The target is a bacterial ferritin from Synechocystis sp., a member of the iron-storage protein family. Its binding site spans two helices and nearby loops, mixing small nonpolar side chains with charged and polar ones.

Target sequence: MKGKPAVLAQLHKLLRGELAARDQYFIHSRMYQDWGLEKLYSRIDHEMQDETAHASLLIERILFLEETPDLSQQDPIRVGKTVPEMLQYDLDYEYEVIANLKEAMAVCEQEQDYQSRDLLLKILADTEEDHAYWLEKQLGLIEKIGLQNYLQSQMS

Starting binder, a nanobody: EVQLVESGGGVVQPGGSLRLSCAASGFTLSRKVMYWYRQAAGIERELIAAIDNIGMTFYVDSVKGRFTISRDNSENTMYLQMNSLRAEDTGLYYCATVGMDERGRPRNYWGQGTLVTVSS

Co-folded model of the target and the binder:
């Protein structure tokens, strides 16, 4: 099925974003592991795997729409130096992905590509209700119990 | 305020060329996927070309090889170079993008359109 250029442009943009999030979480998860923060490592490693699954869905859709994914350029990532900074950079990126998903869904609706819109809605639900919400709670805990108590809570 | 203003439309003979411009204000054009649409009389608007935030371009088959979408980030302006124009290319040409309003809801932003007439 031949895809609409507007939808394909949006799907490619989203794919670059999902892969950048994956790579950022990959690095952050391994930094947490090296620092002995096993709970943070485990959760962020899971987030990395979720981003890979989202990228896979986007690739499958692009291929169905008869285009080859082009990843000749990668979106920039931000690696933090401290746990609060790393969590904040991850959260900032989740907000950017949410905005991009909403924009892409509007384009899908305008072009009557309801299957792409439906796929993006599923990704949006994971991004808002699971990824971003969890990051918000972590930063909130740091404010409530302090950084040192938070870090100790993440060591087991 | 987000605004898109098209220019460069006119009357041209078949086989001729025109270059359309889309000046953007109220946002940074290079951060968005930008679109050209056209609308012939009595027909719905149709997408003809897109350029994404890293400069990748996408075209419908009817214009591929004849039209080139591009942009100048320093002037916050998008272009559509139209070559080998045909009578069926006649219509109103709109530039467009999708952005988020102040409440975080996606909105379509359109220019007013510029008329291209290809007369045989």
């Amino acid at each position: 099925m031949k895809g609409k250029p507007a939808v394909l442009a949006q799907l490619h943009k989203l794919l670059r974003g999902e892969l950048a999030a994956r790579d950022q979480y990959f690095i952050h998860s391994r930094m947490y592991q090296d620092w002995g923060l096993e709970k943070l490592y485990s959760r962020i490693d899971h987030e990395m795997q979720d981003e890979t699954a989202h990228a896979s869905l986007l690739i499958e859709r692009i291929l169905f729409l008869e285009e080859t994914p082009d990843l000749s350029q990668q979106d920039p990532i931000r690696v933090g130096k401290t746990v609060p900074e790393m969590l904040q950079y991850d959260l900032d990126y989740e907000y950017e992905v949410i905005a991009n998903l909403k924009e892409a869904m509007a384009v899908c609706e305008q072009e009557q590509d309801y299957q792409s819109r439906d796929l993006l809605l599923k990704i949006l639900a994971d991004t808002e209700e699971d990824h971003a919400y969890w990051l918000e709670k972590q930063l909130g805990l740091i404010e409530k119990i302090g950084l040192q108590n938070y870090l100790q809570s993440q060591m087991s | 305020e987000v605004q898109l203003v098209e220019s460069g439309g006119g009357v041209v003979q078949p086989g001729g060329s025109l270059r359309l411009s889309c000046a953007a204000s109220g946002f940074t054009l290079s951060r968005k996927v930008m679109y050209w649409y056209r609308q012939a009389a009595g027909i719905e608007r149709e997408l003809i070309a897109a350029i994404d935030n890293i400069g990748m371009t996408f075209y419908v088959d009817s214009v591929k090889g004849r039209f080139t979408i591009s942009r100048d980030n320093s002037e916050n302006t998008m272009y559509l170079q139209m070559n080998s124009l045909r009578a069926e290319d006649t219509g109103l040409y709109y530039c467009a993008t999708v952005g988020m309003d102040e409440r975080g809801r996606p909105r379509n932003y359109w220019g007013q359109g510029t008329l291209v007439t290809v007369s045989s």

Residues are numbered sequentially along each chain, not by an antibody scheme. All structures and mutation effects here come from computer prediction rather than measurement. Each mutant is made from the template, meaning the best binder so far.

Binder Ile54 rests against target Arg16 and Gln73, and binder Met100 against target Lys102 and Glu103. Is changing Ile54 to Tyr and Met100 to Phe deleterious to binding?

Prediction: No, it is neutral, and the template stays. Both new rings keep the old contacts; Tyr54 adds a hydrogen bond to target Asp75, and Phe100 reaches target Ala99. Binder Asn53 loses its contacts with target Lys13 and Arg16, which may offset these additions.

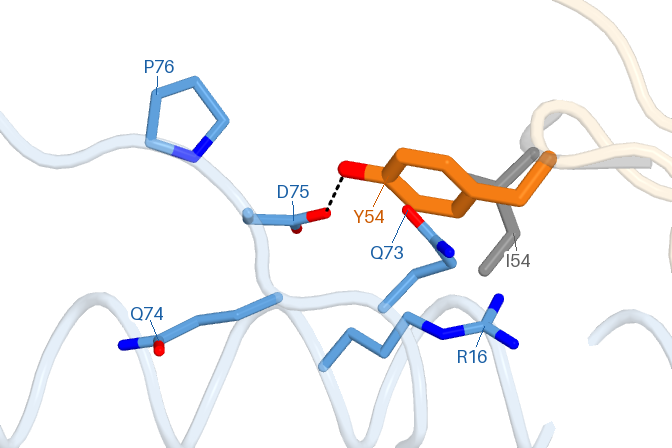
Binder Ile54 to Tyr, with the old side chain gray, the new one orange, and target residues including Arg16, Gln73 and Asp75 blue. The close-ups each come from a single predicted structure, whose polar contacts are dashed; the text follows the consensus of the predictions, so the two can differ.

Binder Ala50 grazes target Pro5 and Ala9, while binder Val98 lies against target Glu103 and Val107. Does changing Ala50 to Trp and Val98 to His strengthen the binder's hold?

Prediction: No, modelled binding gets weaker. Trp50 contacts target Pro5 and Ala9 and hydrogen-bonds to the Pro5 backbone, but His98 keeps only target Val107. Other binder contacts with target Leu8, Gln10 and Arg16 disappear, suggesting that the added bulk disturbs the fit.

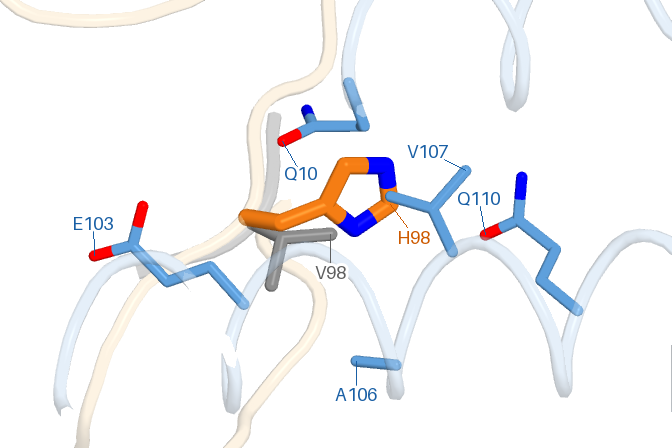
Binder Val98 to His, with target Glu103, Val107 and Gln110.

Binder Met56 touches target His12 and Asp70, and binder Pro106 touches target Lys102 and Ala106. Is Met56 to His with Pro106 to Glu likely to strengthen binding?

Prediction: No, it probably weakens it greatly. No reliable binding arrangement emerges, so new contacts cannot be read. Making two nonpolar contact residues polar may be the cost.

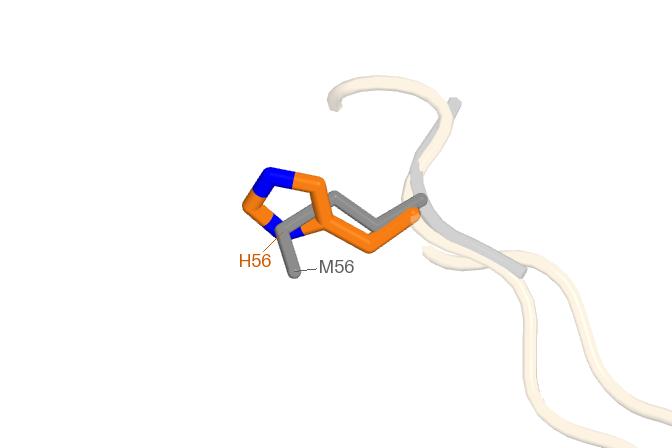
Close-up of binder Met56 to His.

Binder Val33 contacts target Ala9, Gln10 and Lys13; binder Tyr35, target Ala6, Gln10 and Val107. Binder Ala50 skims target Pro5 and Ala9, and binder Asp52 forms a salt bridge with target Arg16. With Val33 to Tyr, Tyr35 to Val, Ala50 to Val and Asp52 to Tyr, would the binder hold more firmly?

Prediction: No, far less firmly, and its placement is uncertain. Losing a salt bridge while rearranging bulk against the helices plausibly spoils the fit.

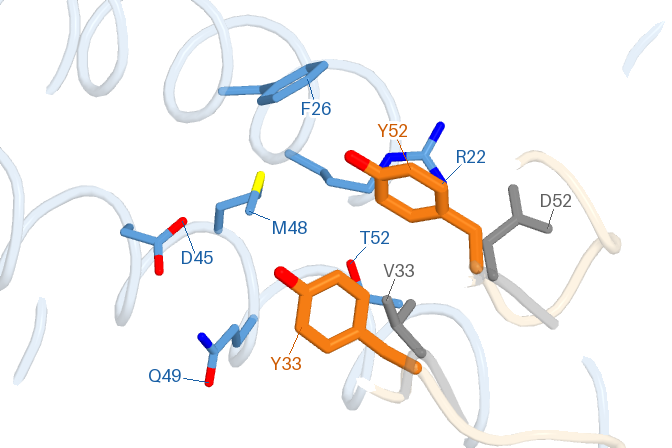
Binder Val33 to Tyr and Asp52 to Tyr, overlaid, with target Arg22, Phe26 and Met48.

Binder Phe58 covers target Pro5, Leu8, Ala9 and His12. Binder Ile54, Met56 and Pro106 still touch target Arg16, His12 and Lys102, respectively. Gain, loss or no change from Ile54 to Tyr, Met56 to Phe, Phe58 to Tyr and Pro106 to Ala?

Prediction: Gain, and all four enter the template. Tyr54 hydrogen-bonds to target Asp75 and the Gln74 backbone, while Phe56 lies against target Arg16, Asp70 and Gln73. Tyr58 keeps target Pro5, Leu8 and Ala9, and binder Ala106 meets target Lys102 and Glu103. Broad rings may suit the loop surface, though no single mutation can be credited.

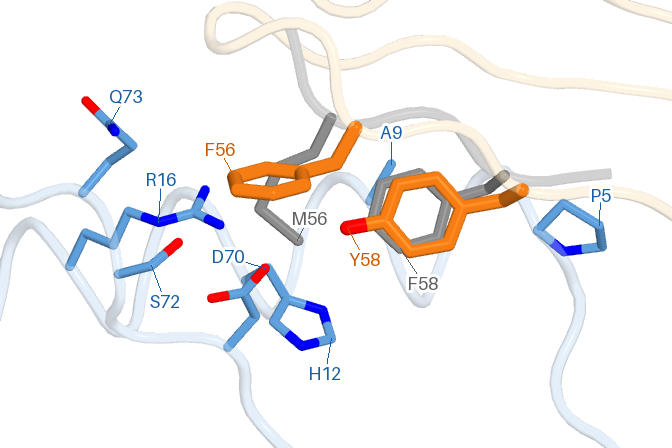
Binder Phe58 to Tyr and Met56 to Phe, with target Pro5, His12, Arg16 and Gln73.

Binder Tyr54 now bonds to the target loop, binder Tyr58 covers the first helix, and binder Tyr35 and Val98 share target Val107. Is combining Tyr35 to Val, Tyr54 to Asn, Tyr58 to Ile and Val98 to His deleterious?

Prediction: Yes, severely, with no dependable model of the complex. Removing three tyrosines probably sacrifices both contact area and hydrogen bonds.

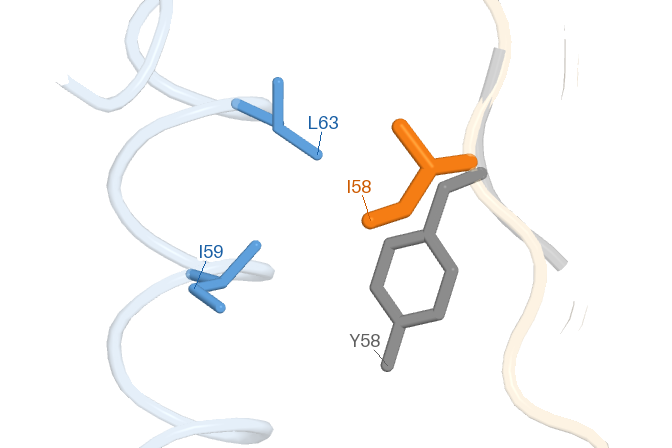
Binder Tyr58 to Ile, overlaid, with target Ile59 and Leu63.

Binder Val33, Tyr35 and Tyr58 line the target helix from Pro5 to Gln10, and binder Phe56 meets target Arg16, Asp70 and Gln73. Do Val33 to Phe, Tyr35 to Met, Phe56 to Thr and Tyr58 to Met strengthen the hold?

Prediction: No, expected binding gets much weaker, and the binder cannot be placed reliably. Flexible or short side chains may substitute poorly for flat rings, and Phe33 may crowd the helix.

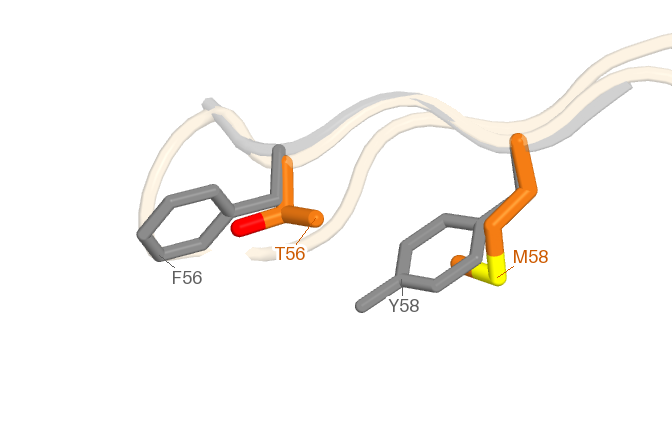
Close-up of binder Tyr58 to Met and Phe56 to Thr.

Binder Val33 touches target Ala9 and Gln10, binder Tyr54 bonds to target Asp75, and binder Ala106 meets target Lys102 and Glu103. Binder Asn108 only brushes the helix around target Val107. Are Val33 to His, Tyr54 to Ser, Ala106 to Asn and Asn108 to Trp likely to strengthen binding?

Prediction: No, they probably weaken it sharply. The geometry is too uncertain to show why, although serine is unlikely to match tyrosine's reach.

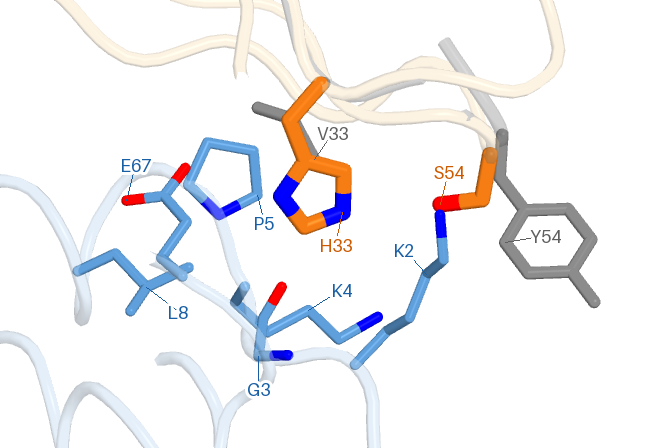
Binder Val33 to His and Tyr54 to Ser, overlaid, with target Lys4, Pro5 and Glu67.

Binder Arg31 lightly contacts target Lys13 and Glu96, while binder Asp52 pairs with target Arg16. With Arg31 to Lys and Asp52 to Trp, would the binder hold more firmly?

Prediction: No, less firmly. Lys31 makes a backbone hydrogen bond to target Lys13, which Trp52 also touches. However, the salt bridge is gone, and binder Tyr54 loses its contacts with target Arg16 and Gln74. Added surface apparently does not repay those losses.

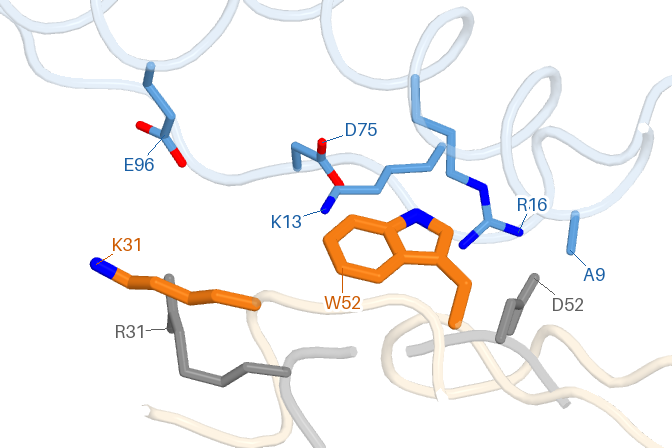
Binder Asp52 to Trp and Arg31 to Lys, with target Lys13, Arg16 and Glu96.

Binder Asn53 scarcely reaches target Lys13, and binder Met100 rests on target Lys102 and Glu103. Gain, loss or no change from Asn53 to Asp and Met100 to Phe?

Prediction: Gain, and both join the template. Asp53 touches target Lys13 and forms a salt bridge with target Arg16, despite the nearby negative charge of target Asp75. Phe100 extends to target Ala99, and binder Arg31 pairs with target Glu96. Since Phe100 also appears in the earlier neutral mutant, the new charge may matter more, but it is not tested alone.

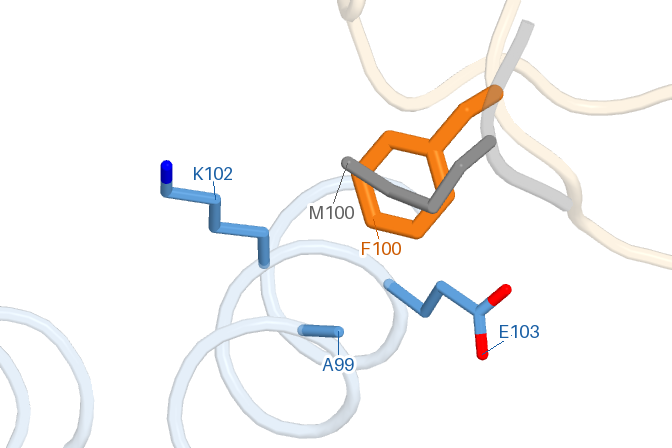
Binder Met100 to Phe, with target Ala99, Lys102 and Glu103.

Binder Arg31 and Lys32 form salt bridges with target Glu96 and Glu103, respectively. Binder Gly99 grazes target Glu103, and binder Asn108 contacts target Ala106 and Gln110. Is combining Arg31 to Glu, Lys32 to Tyr, Gly99 to Lys and Asn108 to Leu deleterious?

Prediction: Yes, strongly. The binder shifts, and of the new residues only Leu108 keeps a consistent contact, with target Gln110. Losing both salt bridges to this acidic stretch is a likely contributor.

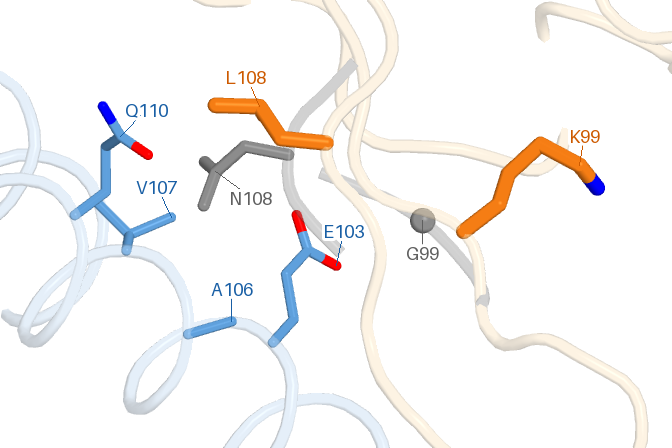
Binder Asn108 to Leu and Gly99 to Lys, with target Glu103 and Gln110.

Binder Tyr35 lies on target Ala6 and Val107, and binder Ala50 on target Pro5. Binder Asp53 pairs with target Arg16, and binder Asn108 bonds to the target Ala106 backbone. Do Tyr35 to Trp, Ala50 to Val, Asp53 to Trp and Asn108 to Gln strengthen the hold?

Prediction: No, computed binding is far weaker, with no trustworthy arrangement. All four side chains grow and a charge pair vanishes, so crowding and lost attraction are both plausible.

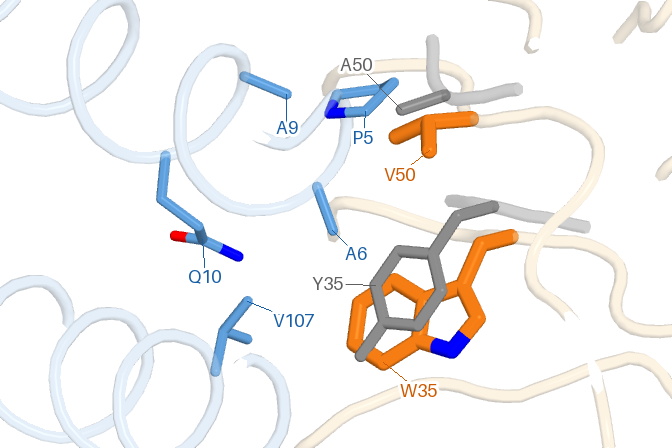
Binder Ala50 to Val and Tyr35 to Trp, with target Pro5, Ala6 and Val107.

Binder Ala50 touches target Pro5, binder Tyr54 and Phe56 cover the loop around target Gln73, and binder Phe100 spans target Ala99, Lys102 and Glu103. Are Ala50 to Gln, Tyr54 to Asn, Phe56 to Tyr and Phe100 to Val likely to strengthen binding?

Prediction: No, they probably weaken it greatly. New hydrogen bonds link Gln50 to the target Pro5 and Ala6 backbone, Asn54 to target Gln73, and Tyr56 to target Asp70 and Ser72. Yet position 54 loses target Gln74 and Asp75, and Val100 loses target Lys102. Surface hydrogen bonds compete with water and may compensate poorly for lost packing.

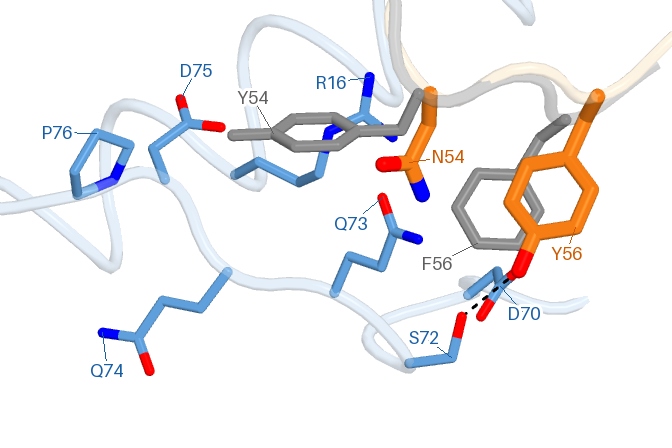
Binder Tyr54 to Asn and Phe56 to Tyr, with target Asp70, Ser72, Gln73 and Asp75.

Binder Lys32 and Asp53 pair with target Glu103 and Arg16, respectively. Binder Tyr58 covers the first helix and bonds to target His12, and binder Ala106 touches target Lys102. With Lys32 to His, Asp53 to Trp, Tyr58 to Gln and Ala106 to Glu, would the binder hold more firmly?

Prediction: No, far less firmly, and its position is unresolved. Giving up two salt bridges and a well-seated ring probably removes too much support.

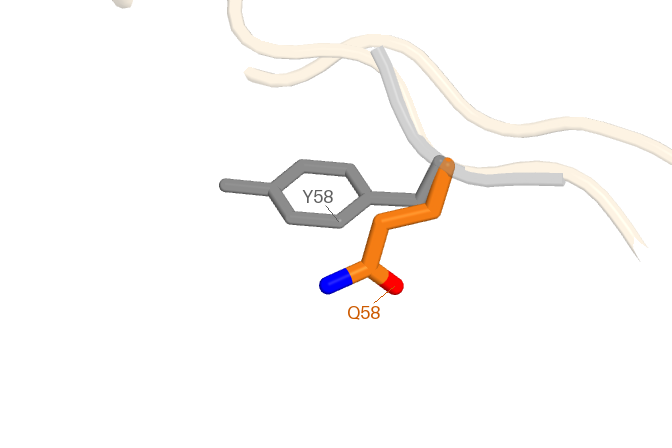
Close-up of binder Tyr58 to Gln.

Binder Lys32 and Val98 both contact target Glu103, binder Val33 meets target Ala9 and Gln10, and binder Asp52 pairs with target Arg16. Gain, loss or no change from Lys32 to Pro, Val33 to Gln, Asp52 to Tyr and Val98 to Asn?

Prediction: A large loss, without a credible binding geometry. Two charged partners are again removed, and proline may also distort the binder's CDR1 loop.

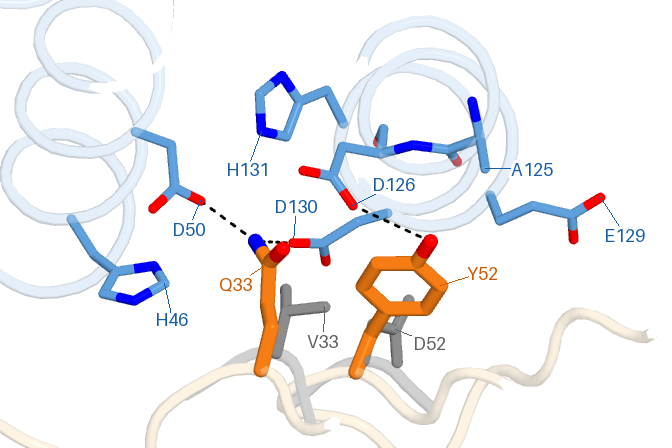
Binder Val33 to Gln and Asp52 to Tyr, overlaid, with target His46, Glu129 and Asp130.

Binder Tyr54 bonds to target Gln74 and Asp75, and binder Tyr58 spans target Pro5, Leu8, Ala9, His12 and Glu67. Binder Gly99 skims target Glu103, on which binder Phe100 rests. Is combining Tyr54 to Trp, Tyr58 to Thr, Gly99 to Arg and Phe100 to Leu deleterious?

Prediction: Yes, very. Trp54 retains a bond to target Asp75, Leu100 keeps its predecessor's partners, and Arg99 hardly engages. Thr58 reaches only target Pro5, and binder Arg31 loses its salt bridge. The shrunken footprint at 58 is a reasonable suspect.

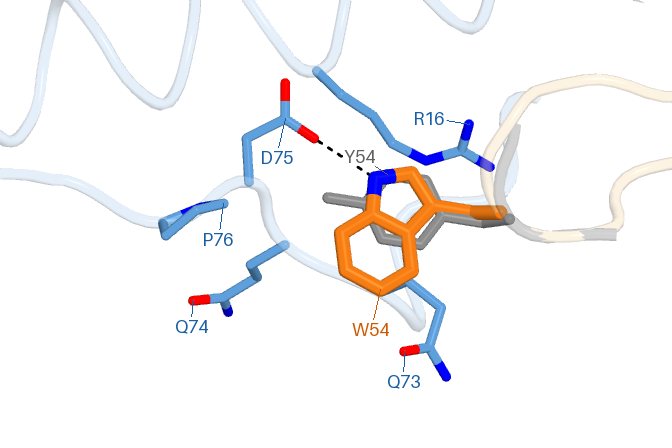
Binder Tyr54 to Trp, with target Arg16, Gln73 and Asp75.

Binder Val33 sits on target Ala9 and Gln10, binder Tyr54 on the loop around target Asp75, and binder Val98 and Phe100 on the helix around target Glu103. Do Val33 to Ser, Tyr54 to Thr, Val98 to Tyr and Phe100 to Tyr strengthen the hold?

Prediction: No, modelled binding is much weaker, and new contacts are unreliable. Thr54 may fall short of the loop, while Tyr98 may be too bulky.

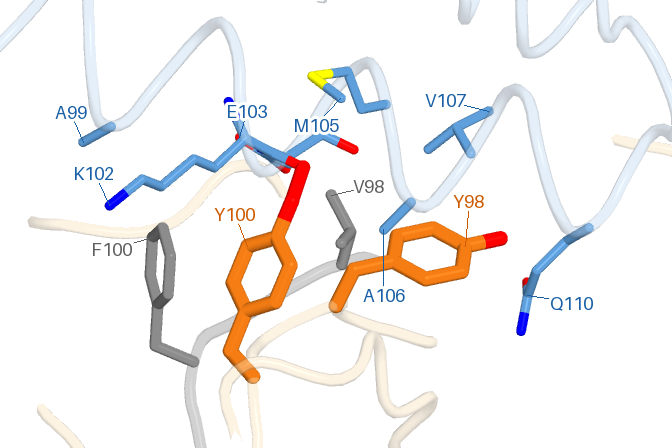
Binder Phe100 to Tyr and Val98 to Tyr, with target Lys102, Glu103 and Val107.

Binder Thr28 and Leu29 have no lasting target contact. Binder Val33 touches target Ala9 and Gln10, and binder Gly99 brushes target Glu103. Are Thr28 to Ser, Leu29 to Ile, Val33 to Thr and Gly99 to Leu likely to strengthen binding?

Prediction: Yes, slightly, and all four are kept. Thr33 only grazes target Lys13 and Glu103, and the other three make no consistent contact. Binder Asp52 gains a salt bridge with target Lys13, while binder Arg31 loses its bonds to target Lys13 and Glu96. The contacts do not clearly explain the improvement, which may be indirect.

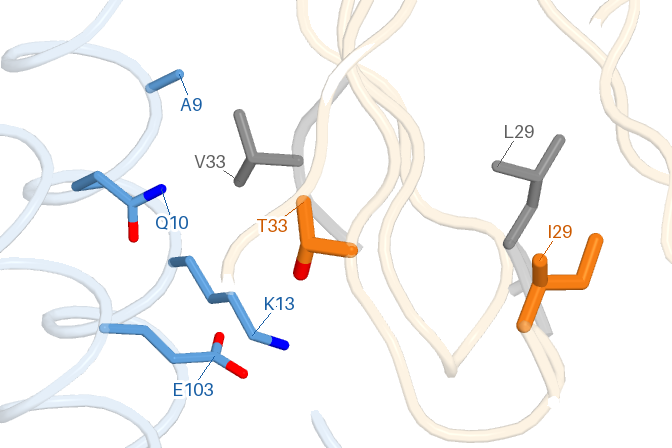
Binder Val33 to Thr and Leu29 to Ile, with target Ala9, Gln10, Lys13 and Glu103.

This last mutant is the best overall, with a confidently modelled interface and far better predicted binding than the starting nanobody.

Final sequence: EVQLVESGGGVVQPGGSLRLSCAASGFSISRKTMYWYRQAAGIERELIAAIDDYGFTYYVDSVKGRFTISRDNSENTMYLQMNSLRAEDTGLYYCATVLFDERGRARNYWGQGTLVTVSS

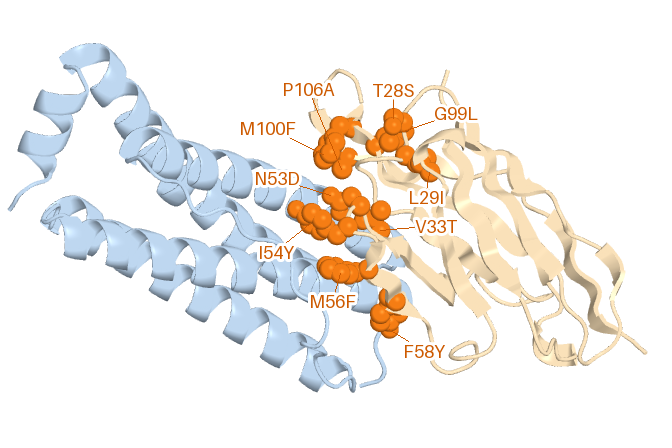
The final complex, with the target pale blue, the binder pale orange, and side chains that differ from the start as orange spheres.

Against this target, the predictions favor aromatic contacts supported by matched charges, though mutations come in groups and individual roles remain inferences. Binder position 58 suits a ring covering target Pro5, Leu8, Ala9 and His12. Binder Tyr54 and Phe56 cover the target loop from Gln73 to Pro76, with Tyr54 finally hydrogen-bonding to target Glu96, and binder Phe100 spans target Ala99, Lys102 and Glu103.

The favored charges are aspartates at binder 52 and 53, facing the basic patch of target Lys13 and Arg16, and lysine at binder 32, facing target Glu103. Binder Tyr35 and Tyr37 add hydrogen bonds to target Gln10 and Gln110, respectively, while compact side chains suit binder positions 33, 50, 98 and 106.

The predictions disfavor combinations that enlarge those compact residues, strip the rings from binder 35, 54 or 58, or trade the charges at 32, 52 and 53 for neutral bulk, even when new hydrogen bonds appear elsewhere.